# Side-chain replacements in a nanobody against a Pelagibius DUF6881 protein

The surface that the nanobody covers on the target, a DUF6881 domain-containing protein from Pelagibius, is assembled from several strands, the neighbouring loops and a short helix. Acidic side chains and prolines are common across it, interspersed with aromatic and aliphatic residues.

The target sequence, which may be one domain of the protein, is: MTRTYLACLWHHEHPDEPVELYSELDSKRWELRKVEVYRKGHGDVAGPGVQTGDTRLGEAPCPPLEEIAATPELEPRVITKEEFEAVWRRYATSQ

The starting nanobody sequence is: QVQLQESGGGLVQPGGSLRLSCAASGTLVDRFGMGWYRQAPGKERELVASIYSWIGTSYAESVEGRFTISRDNVKNTLYLQMNSLKPEDTAMYYCRDERTQSWGQGTQVTVSS

Folding the sequences together gives this model.
Amino acid sequence: MTRTYLACLWHHEHPDEPVELYSELDSKRWELRKVEVYRKGHGDVAGPGVQTGDTRLGEAPCPPLEEIAATPELEPRVITKEEFEAVWRRYATSQ
Amino acid sequence: QVQLQESGGGLVQPGGSLRLSCAASGTLVDRFGMGWYRQAPGKERELVASIYSWIGTSYAESVEGRFTISRDNVKNTLYLQMNSLKPEDTAMYYCRDERTQSWGQGTQVTVSS
Repeated sequence: MTRTYLACLWHHEHPDEPVELYSELDSKRWELRKVEVYRKGHGDVAGPGVQTGDTRLGEAPCPPLEEIAATPELEPRVITKEEFEAVWRRYATSQ
Repeated sequence: QVQLQESGGGLVQPGGSLRLSCAASGTLVDRFGMGWYRQAPGKERELVASIYSWIGTSYAESVEGRFTISRDNVKNTLYLQMNSLKPEDTAMYYCRDERTQSWGQGTQVTVSS
């Protein structure tokens, strides 16, 4: 199964919303794993058998990169599996 | 052709509540993202709340805890529940389809005693 990994900066001033989002996407662009990183530096995760905080996998397929990038508040980029795994390990083992 | 029609505005006293609706056609409210914006006289249009299908909701700091964005995918309609309204919330409120950057015509909210 082909997988895509996405990082997205979310530009806003709200203290209780994520500022970085990381997604592992399946071939139909459904989220398999997600990390949300907050302004204060903590993060929450969602994936098979794991969920912390209020973070949940998306309820629809992730849109194509160019649609996300057209939104001024969002700054997406494709990342590697290795980049995603590093972020995942950092936050999935934090308590 | 995307068409967005807001309704539910009106005159309300401070501390009151209103629920705005945005009926959509030519787009699906759950496909990408939708937003509520407002513009007071002499000011720039500002984002109030947004909802993105793979992210969730976000709110301007000035409305956090008082306003709630939601949608009904069956009716293809976006909502903004506004509670604890203040005079500074007085503005024309617009919905926007974030995928196409299409705007509705707006609905006036006036908070005054």

All structures and outcomes here come from a structure prediction model, and real binding may differ. Numbering runs sequentially along each chain, without an antibody scheme, and CDR1 to CDR3 are the nanobody's binding loops. Each variant is built on, and compared with, the best design so far, called the working design.

## CDR1 and the target's helix

With valine in place of Phe32 in CDR1, the nanobody comes out ahead in the prediction. The starting design has no dependable placement on the target, whereas Val32 rests against the target's Pro63 and Glu67. A compact nonpolar side chain probably fits beside the helix more easily than a phenyl ring. This variant becomes the working design.

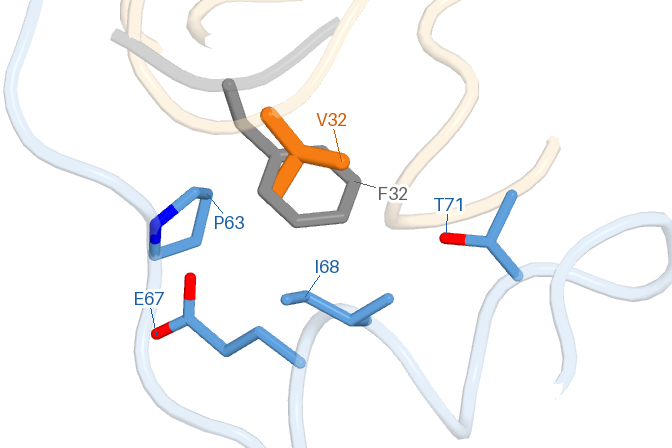
Valine in place of Phe32 near the target's Pro63, Glu67, Ile68 and Thr71, with the old side chain gray, the new one orange and target residues blue. In every panel, a dashed line is a polar contact in that particular model; a bond that most other predictions lack is treated as absent in the text.

A variant with asparagine in place of Arg31, leucine in place of Trp54 and asparagine in place of Tyr59 comes out far behind in the prediction, and its position on the target becomes uncertain. In the working design, Arg31 forms a salt bridge with the target's Glu67, and Tyr59 only grazes the target's His14 and Glu17. Trp54, in CDR2, lies against the target's Cys62, Pro63, Ile68 and Leu74 and makes a backbone hydrogen bond to Lys34. Losing its broad ring is a plausible cause, although the replacements are not tested separately.

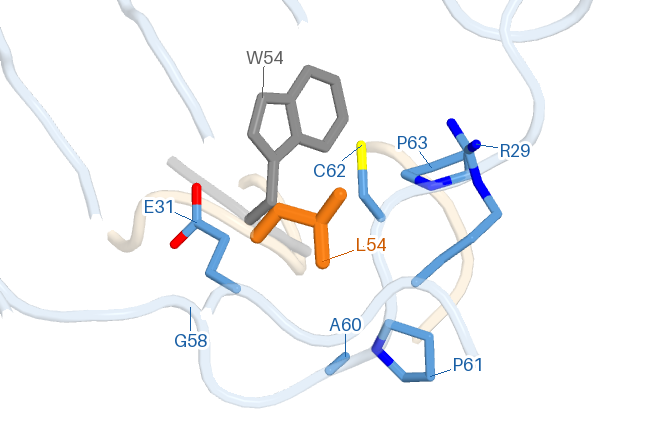
Leucine in place of Trp54, with the variant overlaid on the earlier pose, near the target's Glu31, Pro61, Cys62 and Pro63.

## CDR2 and its neighbours along the strands and loops

Arginine in place of Gly56 in CDR2 comes out behind in the prediction. The glycine has no consistent contact with the target, and the arginine variant cannot be placed reliably, so contacts do not explain the result.

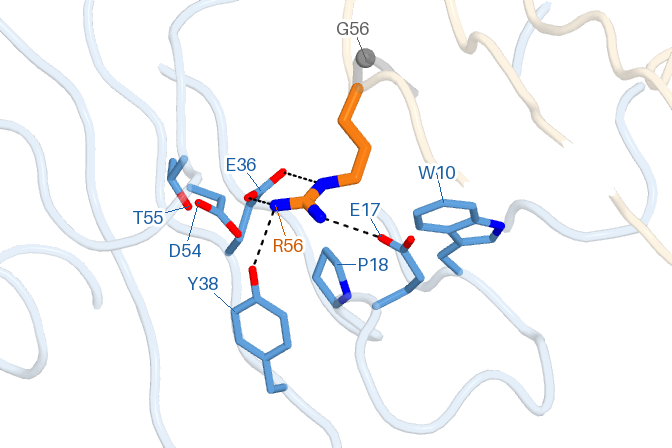
Arginine in place of Gly56 near the target's Trp10, Glu17, Glu36, Tyr38 and Asp54.

Combining lysine in place of Ser58, phenylalanine in place of Tyr59 and aspartate in place of Glu98 gives a variant that comes out behind in the prediction. No clear binding arrangement remains. Ser58 sits against the target's Trp10 and Glu17, where a long lysine may be hard to accommodate, while Tyr59 has little contact to lose. Glu98, in CDR3, lies near the like charge of the target's Glu73, and aspartate keeps that charge.

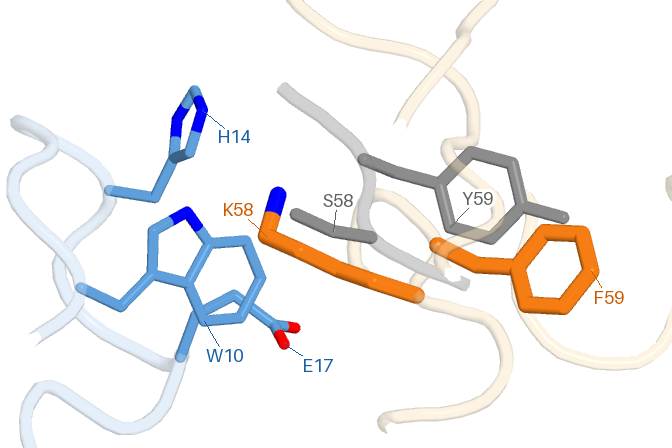
Lysine in place of Ser58 and phenylalanine in place of Tyr59 near the target's Trp10, His14 and Glu17.

With tryptophan in place of Asp30 in CDR1, the design comes out behind in the prediction. The aspartate just brushes the target's Ala60, and the variant has no settled pose. A large ring may be unsuited to this edge of the interface, but so faint a contact offers little explanation.

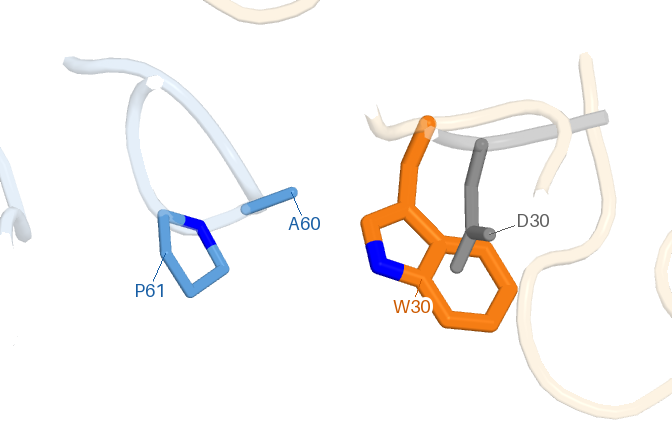
Tryptophan in place of Asp30 near the target's Ala60 and Pro61.

Arginine in place of Tyr52, together with phenylalanine in place of Ser53, comes out far behind in the prediction. Tyr52 rests on the target's Trp10, Thr71 and Leu74, a largely nonpolar patch suited to an aromatic ring. Ser53 skims the target's loop from Gly58 to Pro63. Charge at the first position or bulk at the second could explain why the variant is no longer placed with confidence.

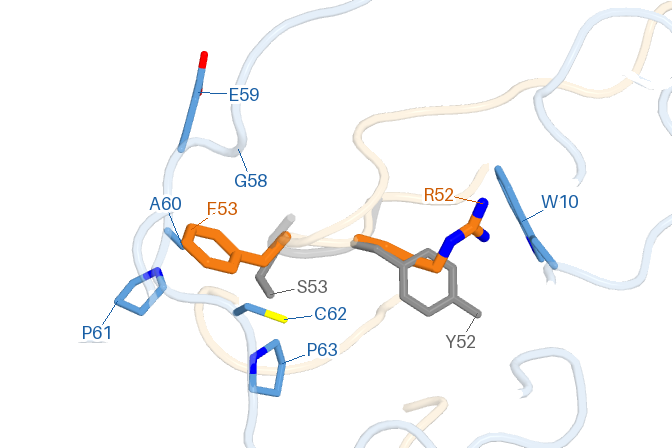
Phenylalanine in place of Ser53 and arginine in place of Tyr52, overlaid on the earlier pose, near the target's Trp10 and the loop from Gly58 to Pro63.

The variant with alanine in place of Ser53 and lysine in place of Arg99 comes out behind in the prediction. Its pose is uncertain, although both replacements are conservative. Alanine removes the hydroxyl beside the target's loop, and lysine alters a CDR3 side chain that leans on the target's Glu67. Either could be responsible.

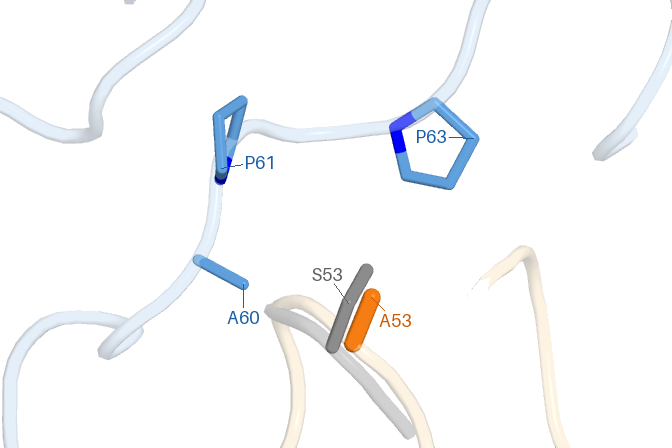
Alanine in place of Ser53 near the target's Ala60, Pro61 and Pro63.

On its own, isoleucine in place of Ser53 comes out far behind in the prediction, leaving no reliable placement. The serine's light contact with the target's loop therefore need not mean there is room to spare. A branched side chain may crowd that loop or distort CDR2.

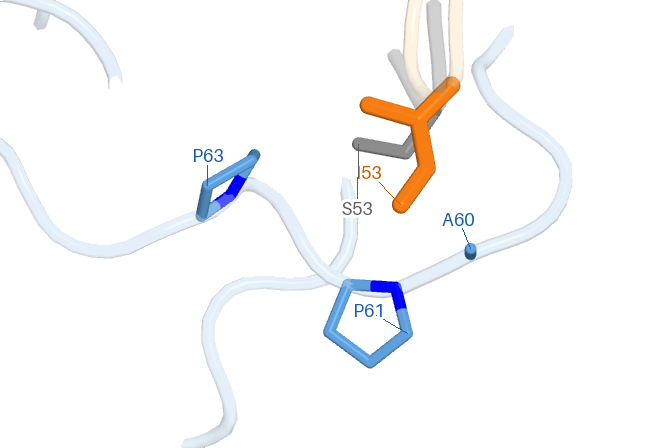
Isoleucine in place of Ser53 near the target's Ala60, Pro61 and Pro63.

With serine in place of Asp30, leucine in place of Ser50 and aspartate in place of Ile55, the nanobody comes out far behind in the prediction and has no well-defined pose. Asp30 and Ser50 make only glancing contact, with the target's Ala60 and Trp10 respectively. Ile55 nestles against the target's Trp10 and Leu21. Burying a carboxylate there would be costly, making it a likely contributor, though not an isolated one.

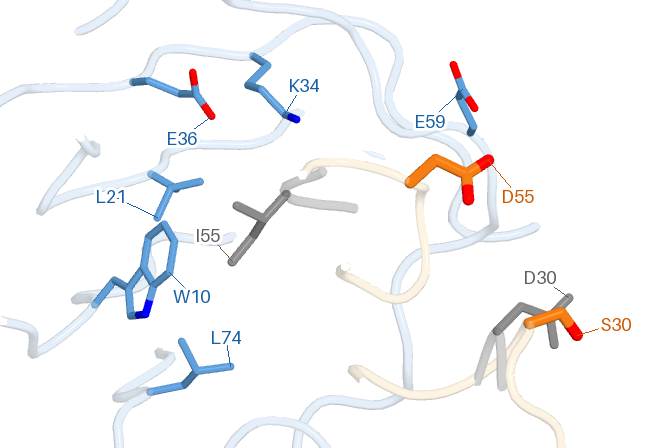
Aspartate in place of Ile55 and serine in place of Asp30, overlaid on the earlier pose, with the target's Trp10, Leu21, Lys34 and Leu74.

A variant carrying glutamate in place of Arg31, valine in place of Ser50 and histidine in place of Ser53 comes out far behind in the prediction. Its placement is unresolved. Glutamate would turn the salt bridge with the target's Glu67 into a repulsion, valine adds bulk near the target's Trp10, and histidine enlarges the side chain that tolerates isoleucine poorly. Their shares cannot be separated.

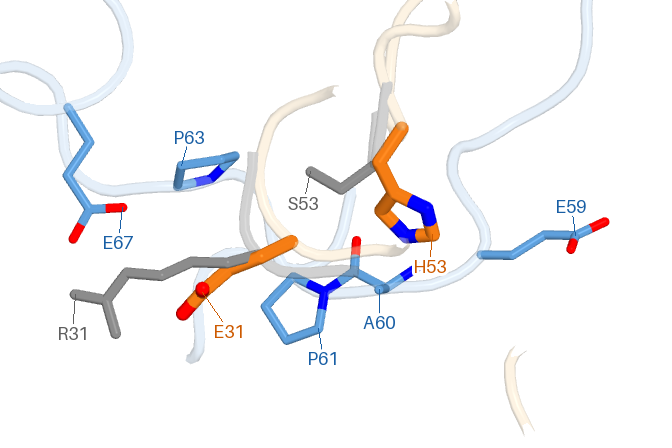
Histidine in place of Ser53 and glutamate in place of Arg31 near the target's Ala60, Pro61, Pro63 and Glu67.

## The flanks and centre of the interface

Arginine in place of Tyr59, paired with phenylalanine in place of Glu98, comes out far ahead in the prediction. Arg59 hydrogen-bonds to the target's His14, which the tyrosine only grazes. Phe98 removes the negative charge near the target's Glu73 and lies against Thr71 and Pro72.

The surroundings shift as well. The nanobody's Leu47 and Tyr52 now rest on the target's Glu73, and Ser50 hydrogen-bonds to it. The nanobody's Glu61 no longer sits near the like charge of the target's Asp16, while Arg31 and Ser58 give up packing on the target's Glu67 and Glu17, respectively. Better charge matching probably helps, but the gain belongs to the pair, and both replacements enter the working design.

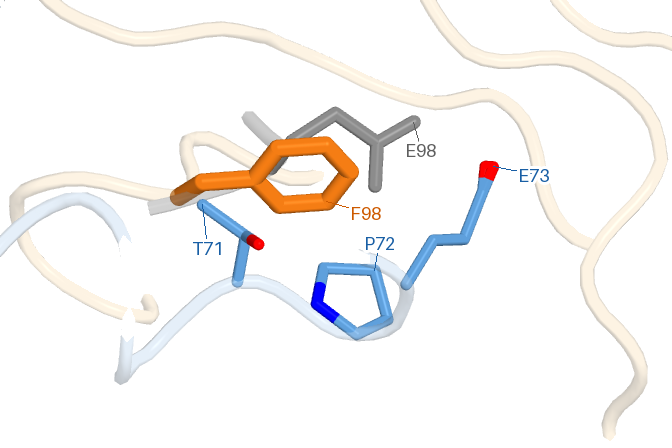
Phenylalanine in place of Glu98 near the target's Thr71, Pro72 and Glu73.

Alanine in place of Arg31 comes out about level in the prediction. The salt bridge with the target's Glu67 gives way to a faint contact with Pro63, and the nanobody's Ser58 loses its contacts with the target's Trp10 and Glu73. The salt bridge thus appears dispensable in this background. The working design keeps its arginine.

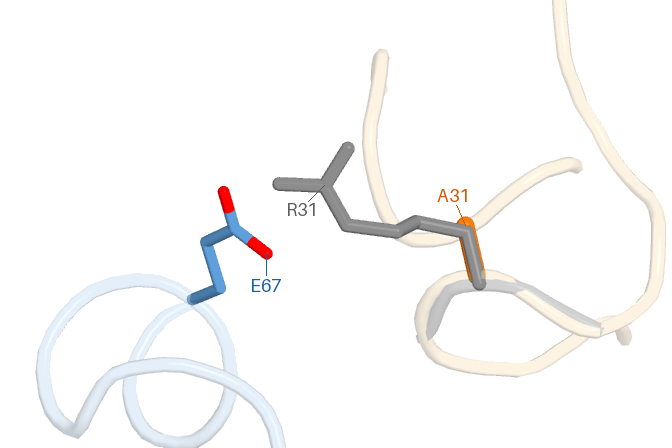
Alanine in place of Arg31 near the target's Glu67.

With threonine in place of Ile55, the design comes out far behind in the prediction and cannot be positioned reliably. The isoleucine now packs against the target's Trp10, Leu21 and Leu74. Threonine is similarly branched but smaller and more polar, so this result, like the aspartate variant, suggests that the patch needs a substantial hydrophobic partner.

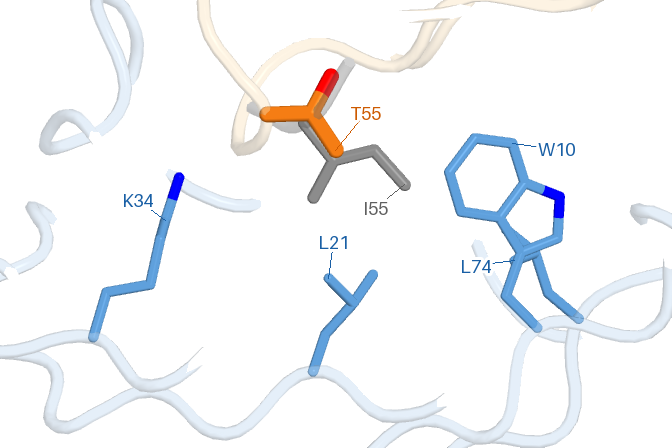
Threonine in place of Ile55 near the target's Trp10, Leu21, Lys34 and Leu74.

Arginine in place of Ser53 comes out far behind in the prediction, with no trustworthy pose. The serine still only skims the target's Ala60, Pro61 and Pro63. Every larger residue tried here accompanies a large loss, whether aromatic, aliphatic or charged, which points to limited space.

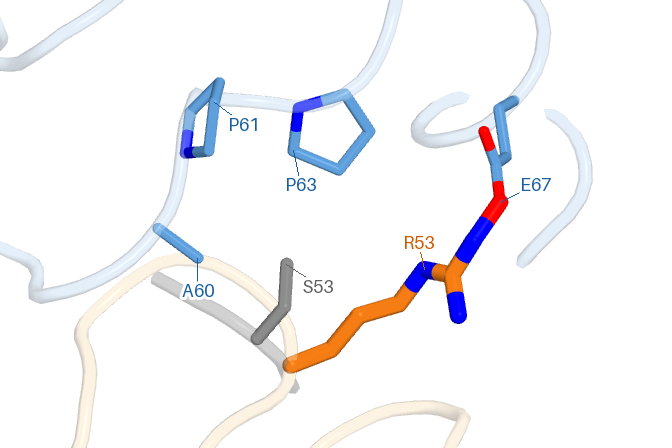
Arginine in place of Ser53 near the target's Ala60, Pro61, Pro63 and Glu67.

## The far side of CDR2 and the acidic patch

Proline in place of Ser58 comes out ahead in the prediction. The serine packs on the target's Trp10 and hydrogen-bonds to Glu73, whereas the proline merely brushes Glu17. These contacts do not explain the gain, though proline may restrain the backbone in a useful shape. Pro58 joins the working design.

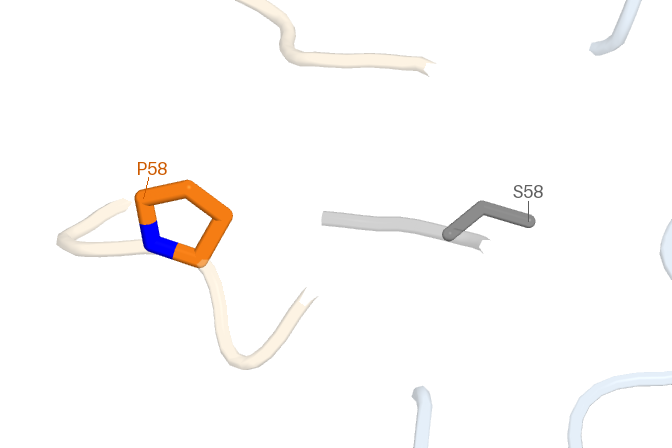
Proline in place of Ser58, with the earlier nanobody overlaid on the new pose and no target residue close enough to be drawn.

With tyrosine in place of Arg59 and glycine in place of Gln101, the variant comes out far behind in the prediction. Arg59 lightly touches the target's His14, Glu17 and Pro18, and tyrosine retains only the touch on His14. Glycine forfeits the hydrogen bond from Gln101, in CDR3, to the backbone of the target's Ala70. The nanobody's Ser50 and Tyr52 also lose contacts with the target's Glu73. In exchange, Arg31 regains its packing and salt bridge with the target's Glu67, and Pro58 settles on the target's Glu17, apparently without compensating.

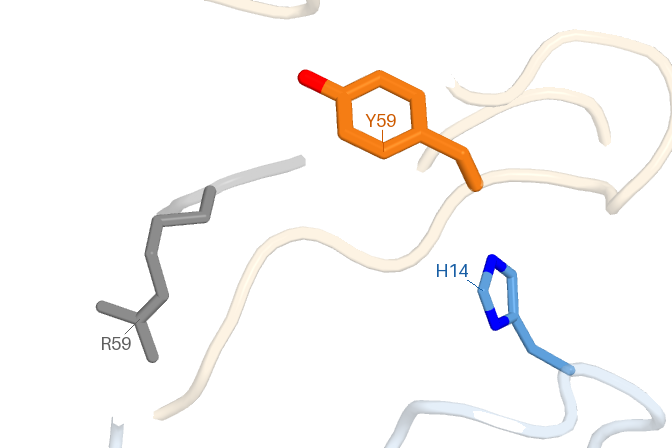
Tyrosine in place of Arg59 near the target's His14, with the earlier nanobody overlaid on the new pose.

Alone, tyrosine in place of Arg59 comes out far behind in the prediction, so this replacement suffices for a large loss. The tyrosine gains a backbone hydrogen bond to the target's Glu17, and the nanobody's Arg31, Ser53 and Pro58 gain contacts with the target's Glu67, Ala60 and Trp10, respectively. However, Leu47 and Ser50 lose their hold on the target's Glu73, and Tyr52 no longer packs on the target's Thr71. The arginine seems to matter more than its light contacts imply, perhaps by offsetting nearby negative charge.

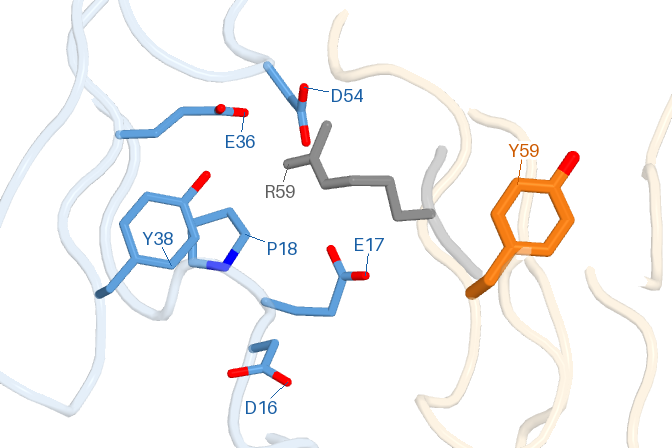
Tyrosine in place of Arg59 near the target's Asp16, Glu17, Pro18, Glu36 and Asp54.

Arginine in place of Gly56, now tried in the current working design, comes out ahead in the prediction. The glycine grazes the target's Lys34 and Arg56. The new side chain lies against that target arginine and forms a salt bridge with the target's Glu59. The same replacement loses ground before Pro58, Arg59 and Phe98 are present, so its value depends on the background, possibly on a better-anchored CDR2. It is carried forward.

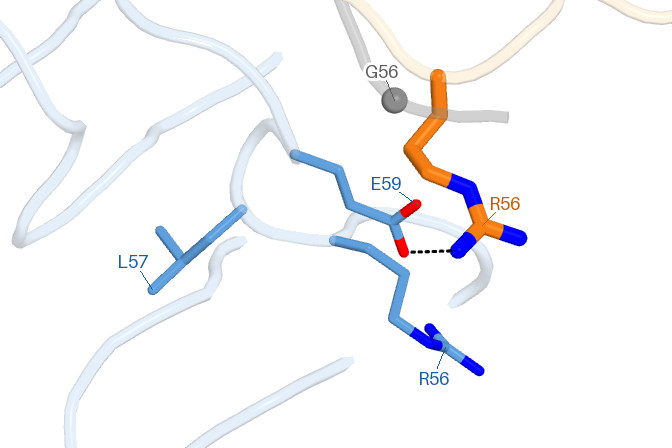
Arginine in place of the nanobody's Gly56 near the target's Arg56, Leu57 and Glu59.

A variant with aspartate in place of Leu28, proline in place of Thr57 and serine in place of Arg99 comes out ahead in the prediction. Positions 28 and 57 make no lasting target contact before or after, and serine gives up the light touch of Arg99 on the target's Glu67. The nanobody's Arg56 leaves the target's Arg56 and forms salt bridges with the target's Glu17 and Glu36, while Arg31 again pairs with the target's Glu67. The benefit is probably indirect, perhaps through loop shape, and cannot be assigned to one replacement. All three are kept.

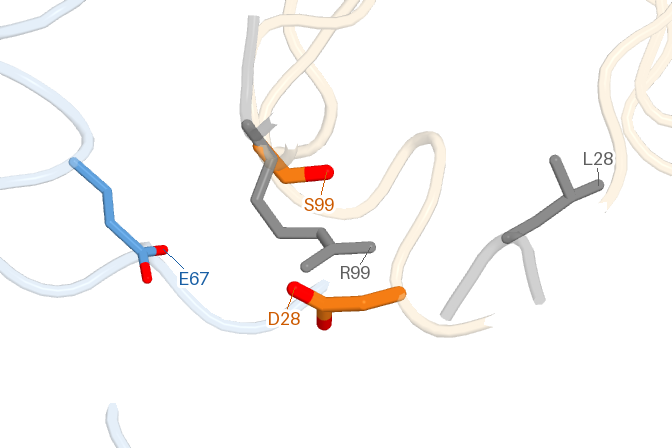
Serine in place of Arg99 and aspartate in place of Leu28, shown with the target's Glu67.

## The assembled interface

This last variant is the best overall. It comes out far ahead of the starting nanobody in the prediction, with a confidently modelled interface, and carries Asp28, Val32, Arg56, Pro57, Pro58, Arg59, Phe98 and Ser99.

Its sequence is: QVQLQESGGGLVQPGGSLRLSCAASGTDVDRVGMGWYRQAPGKERELVASIYSWIRPPRAESVEGRFTISRDNVKNTLYLQMNSLKPEDTAMYYCRDFSTQSWGQGTQVTVSS

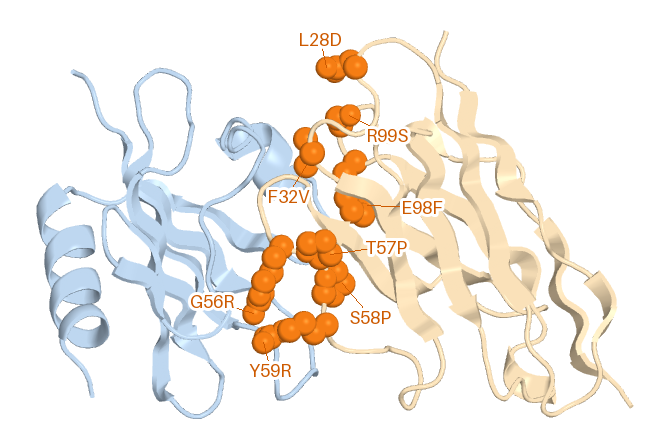
The final complex, with the target pale blue, the nanobody pale orange and the side chains that differ from the start as orange spheres.

The predictions favor a hydrophobic centre supplied by CDR2. Aromatic Tyr52 and Trp54 and aliphatic Ile55 together cover the target's Trp10, Leu21, Cys62, Pro63, Ile68, Thr71 and Leu74, with the most direct evidence for Ile55. Beside them, a compact Val32 suits the target's Pro63 and Glu67. The nanobody's Leu47 and Phe98 cover the target's Pro72, and Ser50 and Tyr52 hydrogen-bond to the target's Glu73.

Along the acidic flank, the predictions favor arginines, with an adjoining proline at 58. The nanobody's Arg59 forms salt bridges with the target's Glu17 and Asp54. Its Arg56, helpful only in the later background, pairs with the target's Glu17 and Glu36 and hydrogen-bonds to Tyr38. The nanobody's framework residues Ala60 and Glu61 add backbone hydrogen bonds to the target's Glu17 and His14, while the salt bridge from Arg31 appears optional.

The predictions weigh against bulky residues at nanobody positions 32 and 53, tryptophan at 30, polar residues at 55, tyrosine at 59 and, less directly, an acidic residue at 98 facing the target's Glu73.